The target is a DUF1292 domain-containing protein from a Halanaerobiaceae bacterium.

Target sequence: MANEGTFWIDEEEGLLIIRDMDGVEDQFVIEDELFIDDNRYLILIPEESIDDAEAEAFVLKIINDQDEEVLTVIDDEEEFQMVKENYESLP

Starting antibody Fv, with each chain numbered sequentially: VH: QVQLQQPGAEVVKPGASVRLSCKASGYDFTLSFMNWVKQRPGQGLEWIGNIFALLNLINHNEKFKSKATLTADTSSSTAYMQLSSLTSDDSAVYYCARQYGYGSQLDYWGQGTTLTVSS VL: DVQMTQSPASLSVSVGETVTITCRASENFFFNWAWYQQKQGKSPQLLVYANDVREAGVPSRFSGSGSGTQYSLKINSLQSEDFGSYYCQHNYNNTLTFGSGTKLEIK

All structures here are modeled, and every effect on binding is a prediction drawn from them, not a measurement.

## Light F29Y and F31L

The first mutant carries light F29Y and F31L, and its predicted affinity is essentially unchanged. Neither CDR-L1 position makes a lasting contact with the target before or after replacement, which probably explains the tolerance. The starting design remains the current lead.

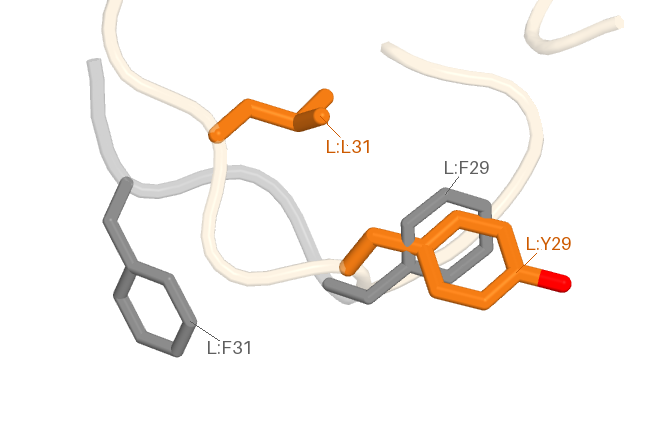
Light F29Y and F31L, with the old binder overlaid on the new pose, old side chains gray and new ones orange; no target residue, otherwise blue, is near enough to appear. Here and below, any dashes link polar atoms that lie close in one sampled model; the text follows the consensus of the predictions, so the two can differ.

## Heavy L55T and L57Q

With heavy L55T and L57Q, predicted affinity falls sharply. In the current lead, these CDR-H2 leucines cover a largely hydrophobic patch: Leu55 meets target Ile18, Leu71 and Thr72, and Leu57 meets Thr72 and Val73. The mutant cannot be placed reliably on the target, so its contacts are unknown. Two polar side chains plausibly suit this surface poorly, and both are discarded.

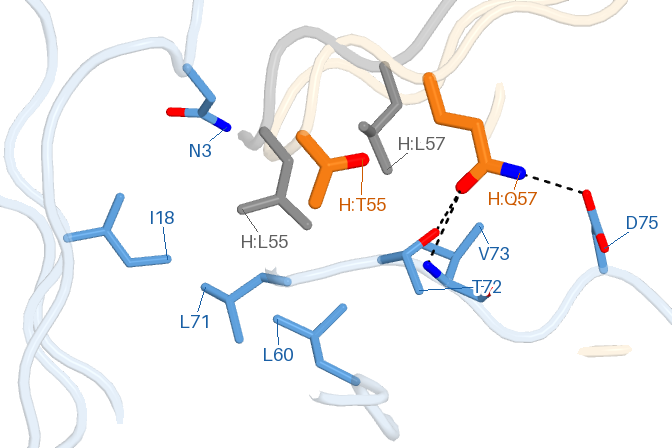
Heavy L55T and L57Q with target Ile18, Leu60, Leu71, Thr72 and Val73.

## Light F29L and N32T

Light F29L combined with N32T performs on a par with the current lead in silico. Light position 29 again stays off the target. Light Thr32 preserves the contact that Asn32 makes with target Glu77 but drops the hydrogen bond, suggesting that this bond contributes little. Neither replacement is retained.

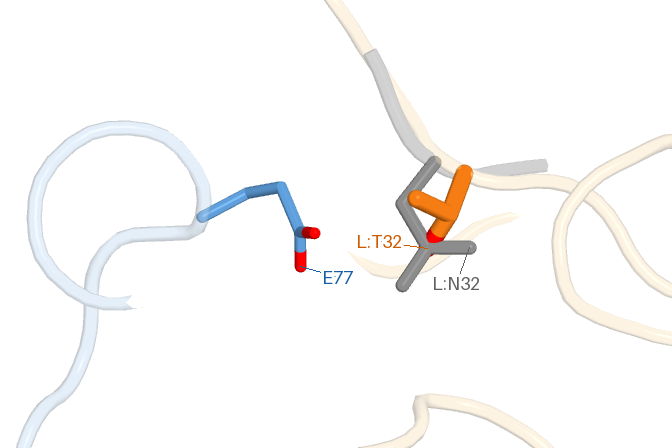
Light N32T beside target Glu77.

## Heavy L55I, L57V and S104F

Heavy L55I, L57V and S104F together give neither a predicted gain nor a loss. Heavy Ile55 keeps the leucine's partners, while the shorter Val57 holds target Val73 but lets go of Thr72. In CDR-H3, a backbone hydrogen bond from Ser104 to target Glu77 gives way to a phenylalanine lying against Asp75, Asp76 and Glu77. The CDR-H2 patch appears to accept other aliphatic side chains, although opposing effects could cancel. The current lead stands.

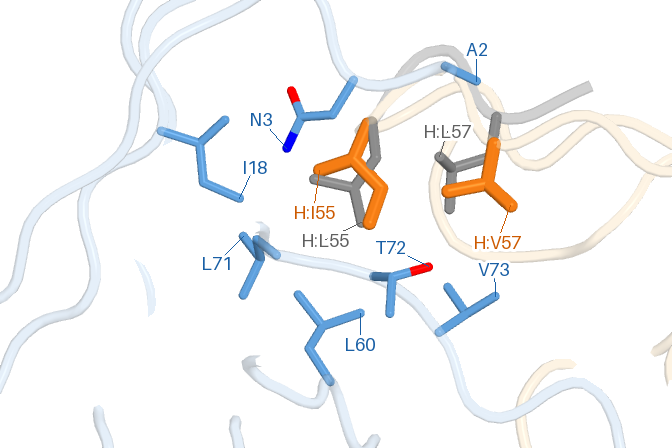
Heavy L55I and L57V near target Ile18, Leu71, Thr72 and Val73.

## Heavy L31I and L57I

The mutant with heavy L31I and L57I outperforms the current lead in silico. In CDR-H1, Leu31 reaches only target Phe58, whereas Ile31 also meets Phe28 and Pro46. Heavy Ile57 keeps target Val73 but not Thr72 in this model. Elsewhere, heavy Leu54 adds a contact with target Phe58, and heavy Tyr100 a hydrogen bond to Glu56. Fuller coverage of the aromatic patch is a likely contributor, though neither replacement is tested alone. Both are carried forward.

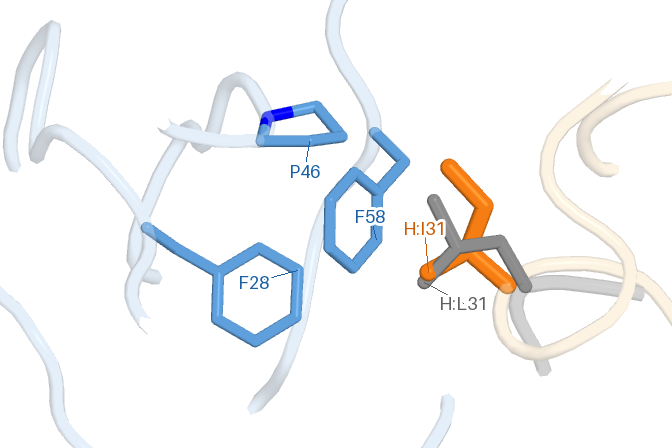
Heavy L31I among target Phe28, Pro46 and Phe58.

## Heavy I57V and Y102E

After heavy I57V and Y102E, predicted affinity holds level. Heavy Val57 contacts target Val73 just as isoleucine does. In CDR-H3, Glu102 gives up the tyrosine's packing against target Phe58 and Val59, yet retains the Phe80 contact and the hydrogen bond to the Val59 backbone. An aromatic ring therefore seems dispensable here. The mutant is not adopted.

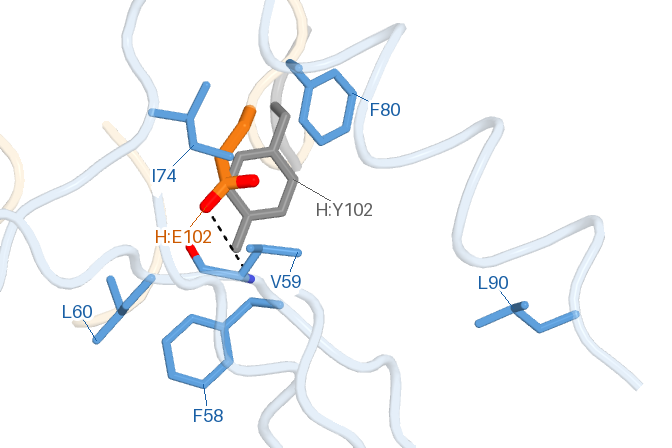
Heavy Y102E with target Phe58, Val59 and Phe80.

## Heavy F33I and L54Y

Heavy F33I and L54Y produce a large predicted loss. In the current lead, heavy Phe33 rests on target Val73, and heavy Leu54 sits among Ile18, Asp26, Phe28 and Phe58. Modeling finds no dependable arrangement for the mutant complex. Tyrosine may be too bulky for the leucine's site, or isoleucine too short to replace the ring, but the two cannot be separated. Both are dropped.

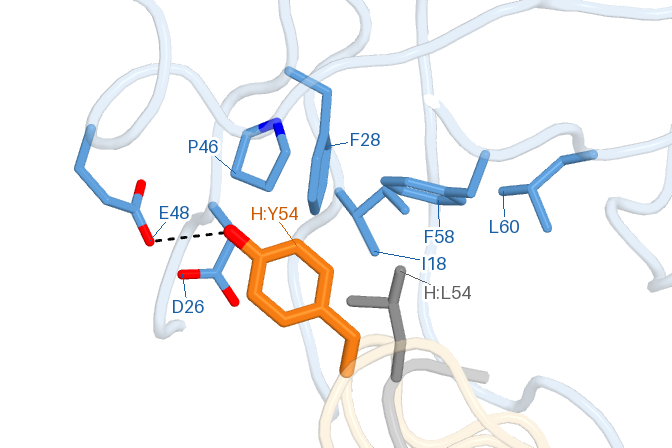
Heavy L54Y with target Ile18, Asp26, Phe28 and Phe58.

## Heavy Y102Q, light N91S and N93D

Predicted affinity rises with heavy Y102Q and light N91S and N93D. Heavy Gln102 maintains the hydrogen bond to the target Val59 backbone and contacts Val59 and Phe80, though not Phe58. In CDR-L3, Ser91 loses the asparagine's faint contact with target Glu77, and Asp93 brings a negative charge near target Asp75, where Asn93 has no partner. Light Asn32 also loses its hydrogen bond to Glu77. These contacts do not explain the improvement. All three replacements enter the current lead.

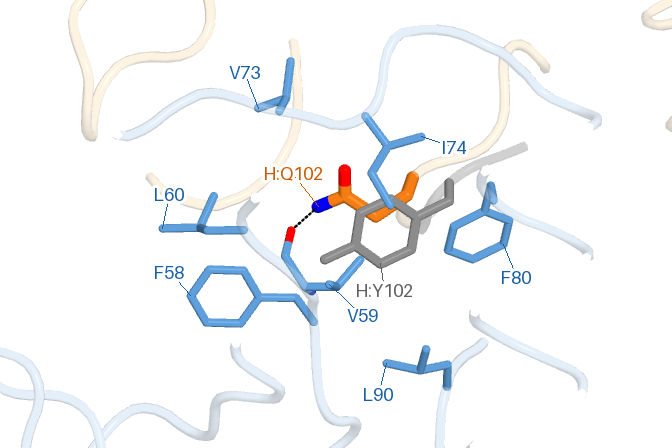
Heavy Y102Q with target Phe58, Val59 and Phe80.

## Heavy I57K, Y100I and Q102F

A mutant bearing heavy I57K, Y100I and Q102F is inferior by the score. Heavy Lys57 forms a salt bridge with target Asp75 but loses the Thr72 contact that Ile57 shows in the current lead. Heavy Ile100 only grazes target Glu56, whereas Tyr100 lies against Pro91. Heavy Phe102 meets target Val59, Phe80 and Lys84, but its side chain cannot supply the hydrogen bond to the Val59 backbone. Tyrosine, glutamate and glutamine all make that bond, so its absence is a plausible cause. The set is rejected.

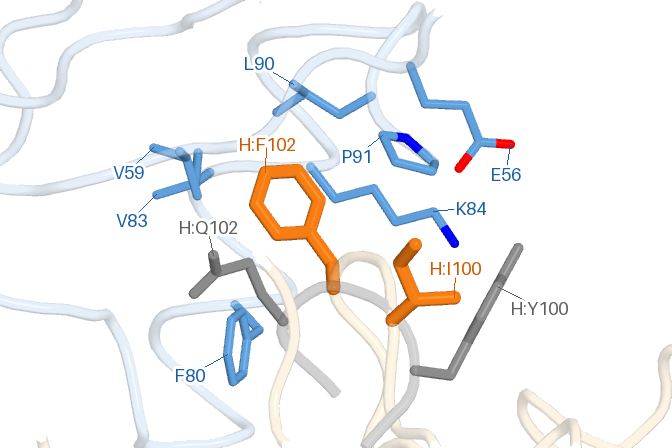
Heavy Q102F and Y100I near target Glu56, Val59, Phe80, Lys84 and Pro91.

## Heavy G103E and light T95R

Heavy G103E paired with light T95R yields a predicted gain. Heavy Gly103 makes no stable contact, while glutamate extends over target Phe80 and forms a salt bridge with Lys84, a rare positive charge on this acidic protein. Light position 95 has no persistent partner in either form, but neighboring Asn94 gains a hydrogen bond to target Asp75. Heavy Tyr100 leaves target Pro91. The salt bridge is the most direct explanation, although the arginine may help indirectly. This mutant becomes the current lead.

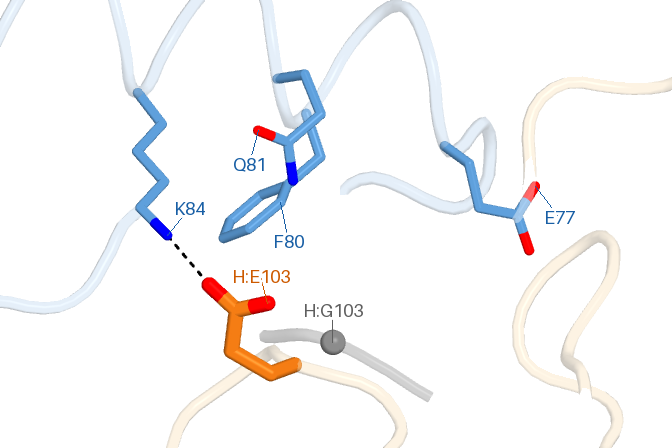
Heavy G103E beside target Glu77, Phe80, Gln81 and Lys84.

## Heavy I31Y and F33Y

With heavy I31Y and F33Y, the design underperforms in silico. Heavy Tyr31 keeps target Pro46 and Phe58, adding Phe28 and a hydrogen bond to Glu48. Heavy Tyr33, however, only brushes target Val73 and Asp75, whereas Phe33 sits firmly on Val73. Heavy Ile57 also loses target Thr72, and light Asn94 its hydrogen bond to the Ile74 backbone. Loosening along this stretch may outweigh the added contacts. Neither tyrosine is kept.

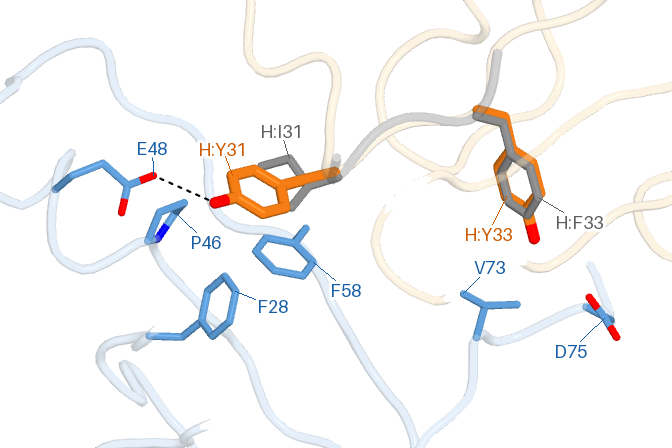
Heavy I31Y and F33Y with target Phe28, Pro46, Glu48, Phe58, Val73 and Asp75.

## Heavy L54M, light F30L and D93S

Heavy L54M with light F30L and D93S is far inferior by the score. Heavy Met54 retains the leucine's partners, target Ile18, Phe28 and Phe58. Light Leu30 makes none of the contacts that Phe30 has with target Glu77, Glu78 and Gln81. Light Ser93 removes a like charge near target Asp76 and hydrogen-bonds to the Asp75 backbone, while light Asn94 loses its bond to Asp75. The lost ring contacts may matter, as may methionine's flexibility, but neither is isolated. The current lead is unchanged.

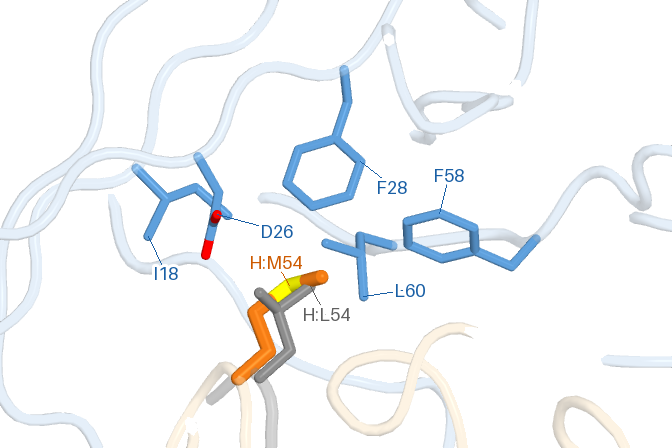
Heavy L54M among target Ile18, Phe28 and Phe58.

## Heavy L54I and I57E, light N94E

Predicted affinity falls steeply for heavy L54I and I57E with light N94E. Heavy Ile54 touches target Ile18 and Asp26, losing Phe28 and Phe58. Heavy Glu57 hydrogen-bonds to target Thr72 and the Val73 backbone, but puts a charge where isoleucine offers nonpolar contact. Light Glu94 lies against target Asp75 without the asparagine's hydrogen bonds to that residue and the Ile74 backbone. Two more carboxylates facing an acidic target are probably unfavorable. None of the three is carried forward.

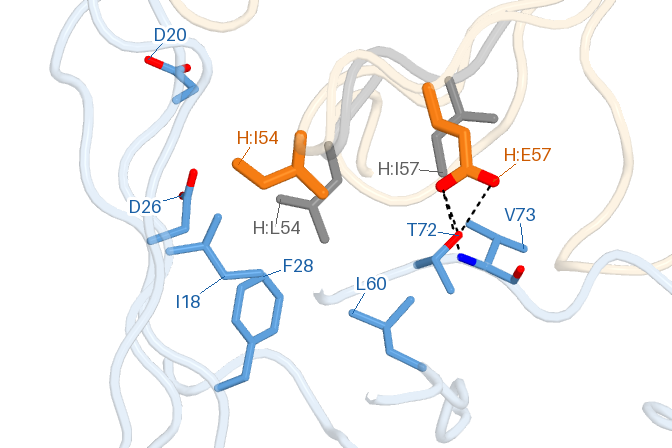
Heavy L54I and I57E near target Ile18, Asp26, Phe28, Thr72 and Val73.

## Heavy D28K, light F31R and Y92K

The combination of heavy D28K with light F31R and Y92K is superior by the score. In CDR-H1, Asp28 lies close to the similarly charged target Glu48. Lysine instead forms salt bridges with Asp26 and Glu48 and rests against Phe28 and Pro46. Light Arg31 gains only a marginal contact with target Glu77, light position 92 remains without a partner, and light Ser91 loses a hydrogen bond to Glu77. Turning repulsion into attraction is the likeliest explanation, perhaps aided by the greater overall positive charge. All three join the current lead.

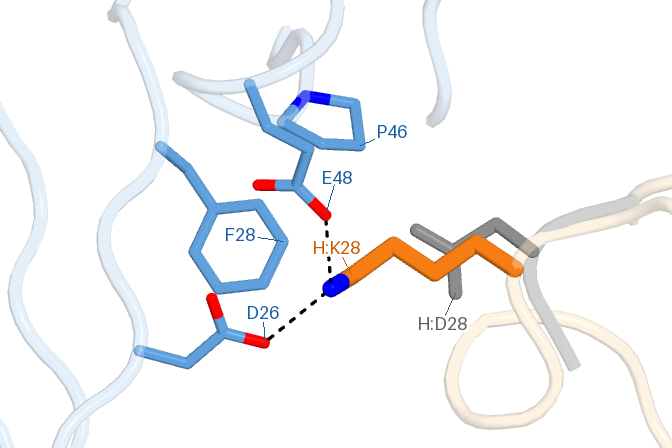
Heavy D28K with target Asp26, Phe28, Pro46 and Glu48.

## Heavy L55K and N56R

Heavy L55K and N56R bring a severe predicted loss. Heavy Leu55 contacts target Leu60, Leu71 and Thr72, of which lysine keeps only Leu71. Heavy Asn56 hydrogen-bonds to target Glu4, whereas arginine hardly reaches it. Heavy Thr74 gains a hydrogen bond to target Asp20, but heavy Asp73 approaches the like-charged Asp22. Even on an acidic target, positive charge apparently cannot substitute for hydrophobic fit. Both replacements are discarded.

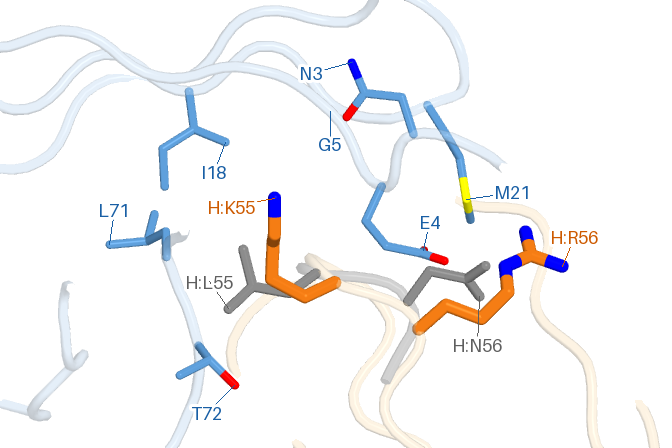
Heavy L55K and N56R near target Glu4, Ile18, Leu71 and Thr72.

## Heavy I31V and L54I

The heavy I31V and L54I mutant roughly matches the current lead in silico. Heavy Val31 keeps target Phe28 and Phe58 but loses Pro46, and heavy Ile54 keeps Ile18 and Phe28 but loses Phe58. New contacts, including heavy Asn56 with target Met21, may compensate. Since L54I is tolerated here, its earlier companions, heavy I57E and light N94E, are the stronger suspects for that mutant's predicted loss. The current lead stays.

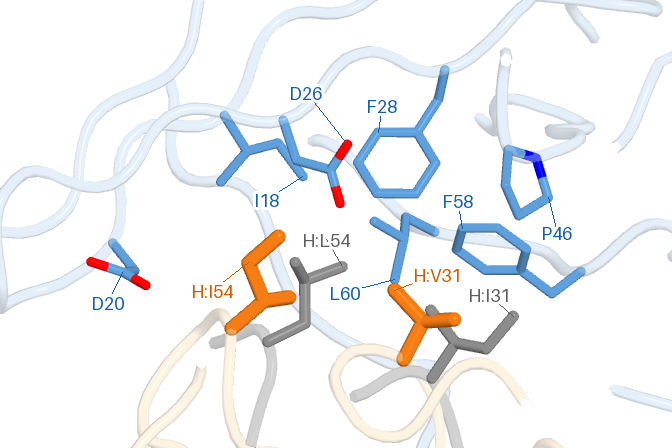
Heavy L54I and I31V among target Ile18, Phe28, Pro46 and Phe58.

## Light R31G and D93K

Light R31G and D93K leave predicted affinity about where it is. Light Gly31, like arginine, only skims target Glu77. Light Lys93 removes the like charge near target Asp76 but forms no salt bridge, only a hydrogen bond between its backbone and that of Asp75. Meanwhile, light Asn94 loses its hydrogen bonds to target Ile74 and Asp75, possibly offsetting any benefit. Neither replacement is adopted.

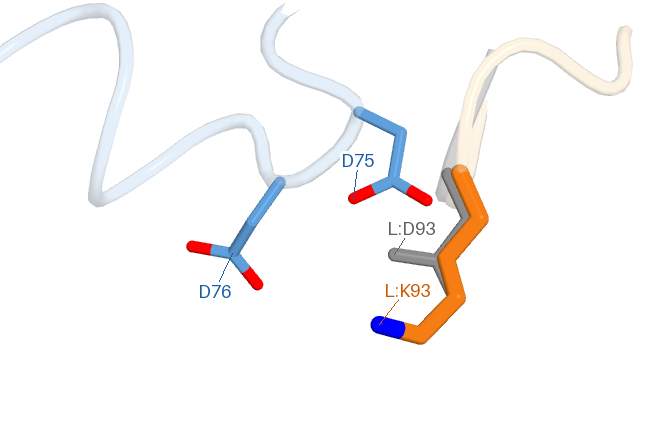
Light D93K beside target Asp75 and Asp76.

## The final design

The best design overall carries heavy D28K, L31I, L57I, Y102Q and G103E, and light F31R, N91S, Y92K, N93D and T95R. It far outperforms the starting design in silico, and its interface is modeled with confidence.

Final sequence: VH: QVQLQQPGAEVVKPGASVRLSCKASGYKFTISFMNWVKQRPGQGLEWIGNIFALLNIINHNEKFKSKATLTADTSSSTAYMQLSSLTSDDSAVYYCARQYGQESQLDYWGQGTTLTVSS VL: DVQMTQSPASLSVSVGETVTITCRASENFFRNWAWYQQKQGKSPQLLVYANDVREAGVPSRFSGSGSGTQYSLKINSLQSEDFGSYYCQHSKDNRLTFGSGTKLEIK

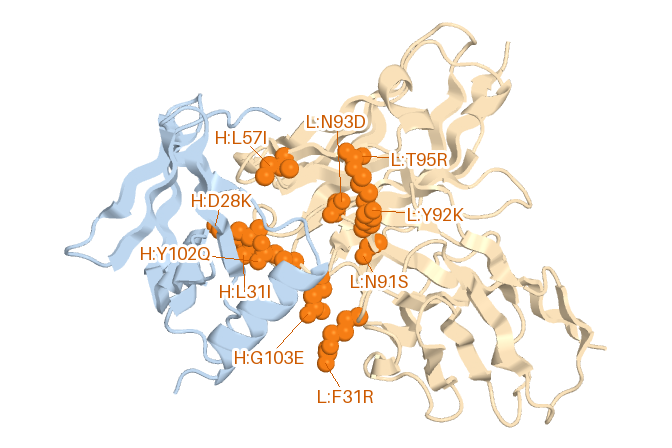
The final complex, with the target pale blue, the binder pale orange and side chains that differ from the start as orange spheres.

## What the target wants

The predictions favor a hydrophobic center supplied by the heavy chain. Heavy positions 31 and 54 suit aliphatic side chains against target Phe28 and Phe58, with Pro46 and Ile18 alongside. Heavy 55 and 57 suit leucine, isoleucine or, at 57, valine along target Leu71 to Val73, where heavy Phe33 and Phe52 also sit.

Around this center, the models favor polar groups with specific partners: heavy Lys28 for target Asp26 and Glu48, heavy Glu103 for Lys84, and a side chain at heavy 102 that can hydrogen-bond to the Val59 backbone. Heavy Asn56, light Phe30 and light Asn94 appear worth preserving, while light 29 and 31 seem permissive.

The predictions disfavor polar or charged side chains at heavy 55 and 57, tyrosine at heavy 31, 33 or 54, replacing heavy Phe33, and glutamate at light 94. Because every mutant combines replacements, these preferences remain inferences. They point to covering the nonpolar patches first and placing charges where an opposite charge is within reach.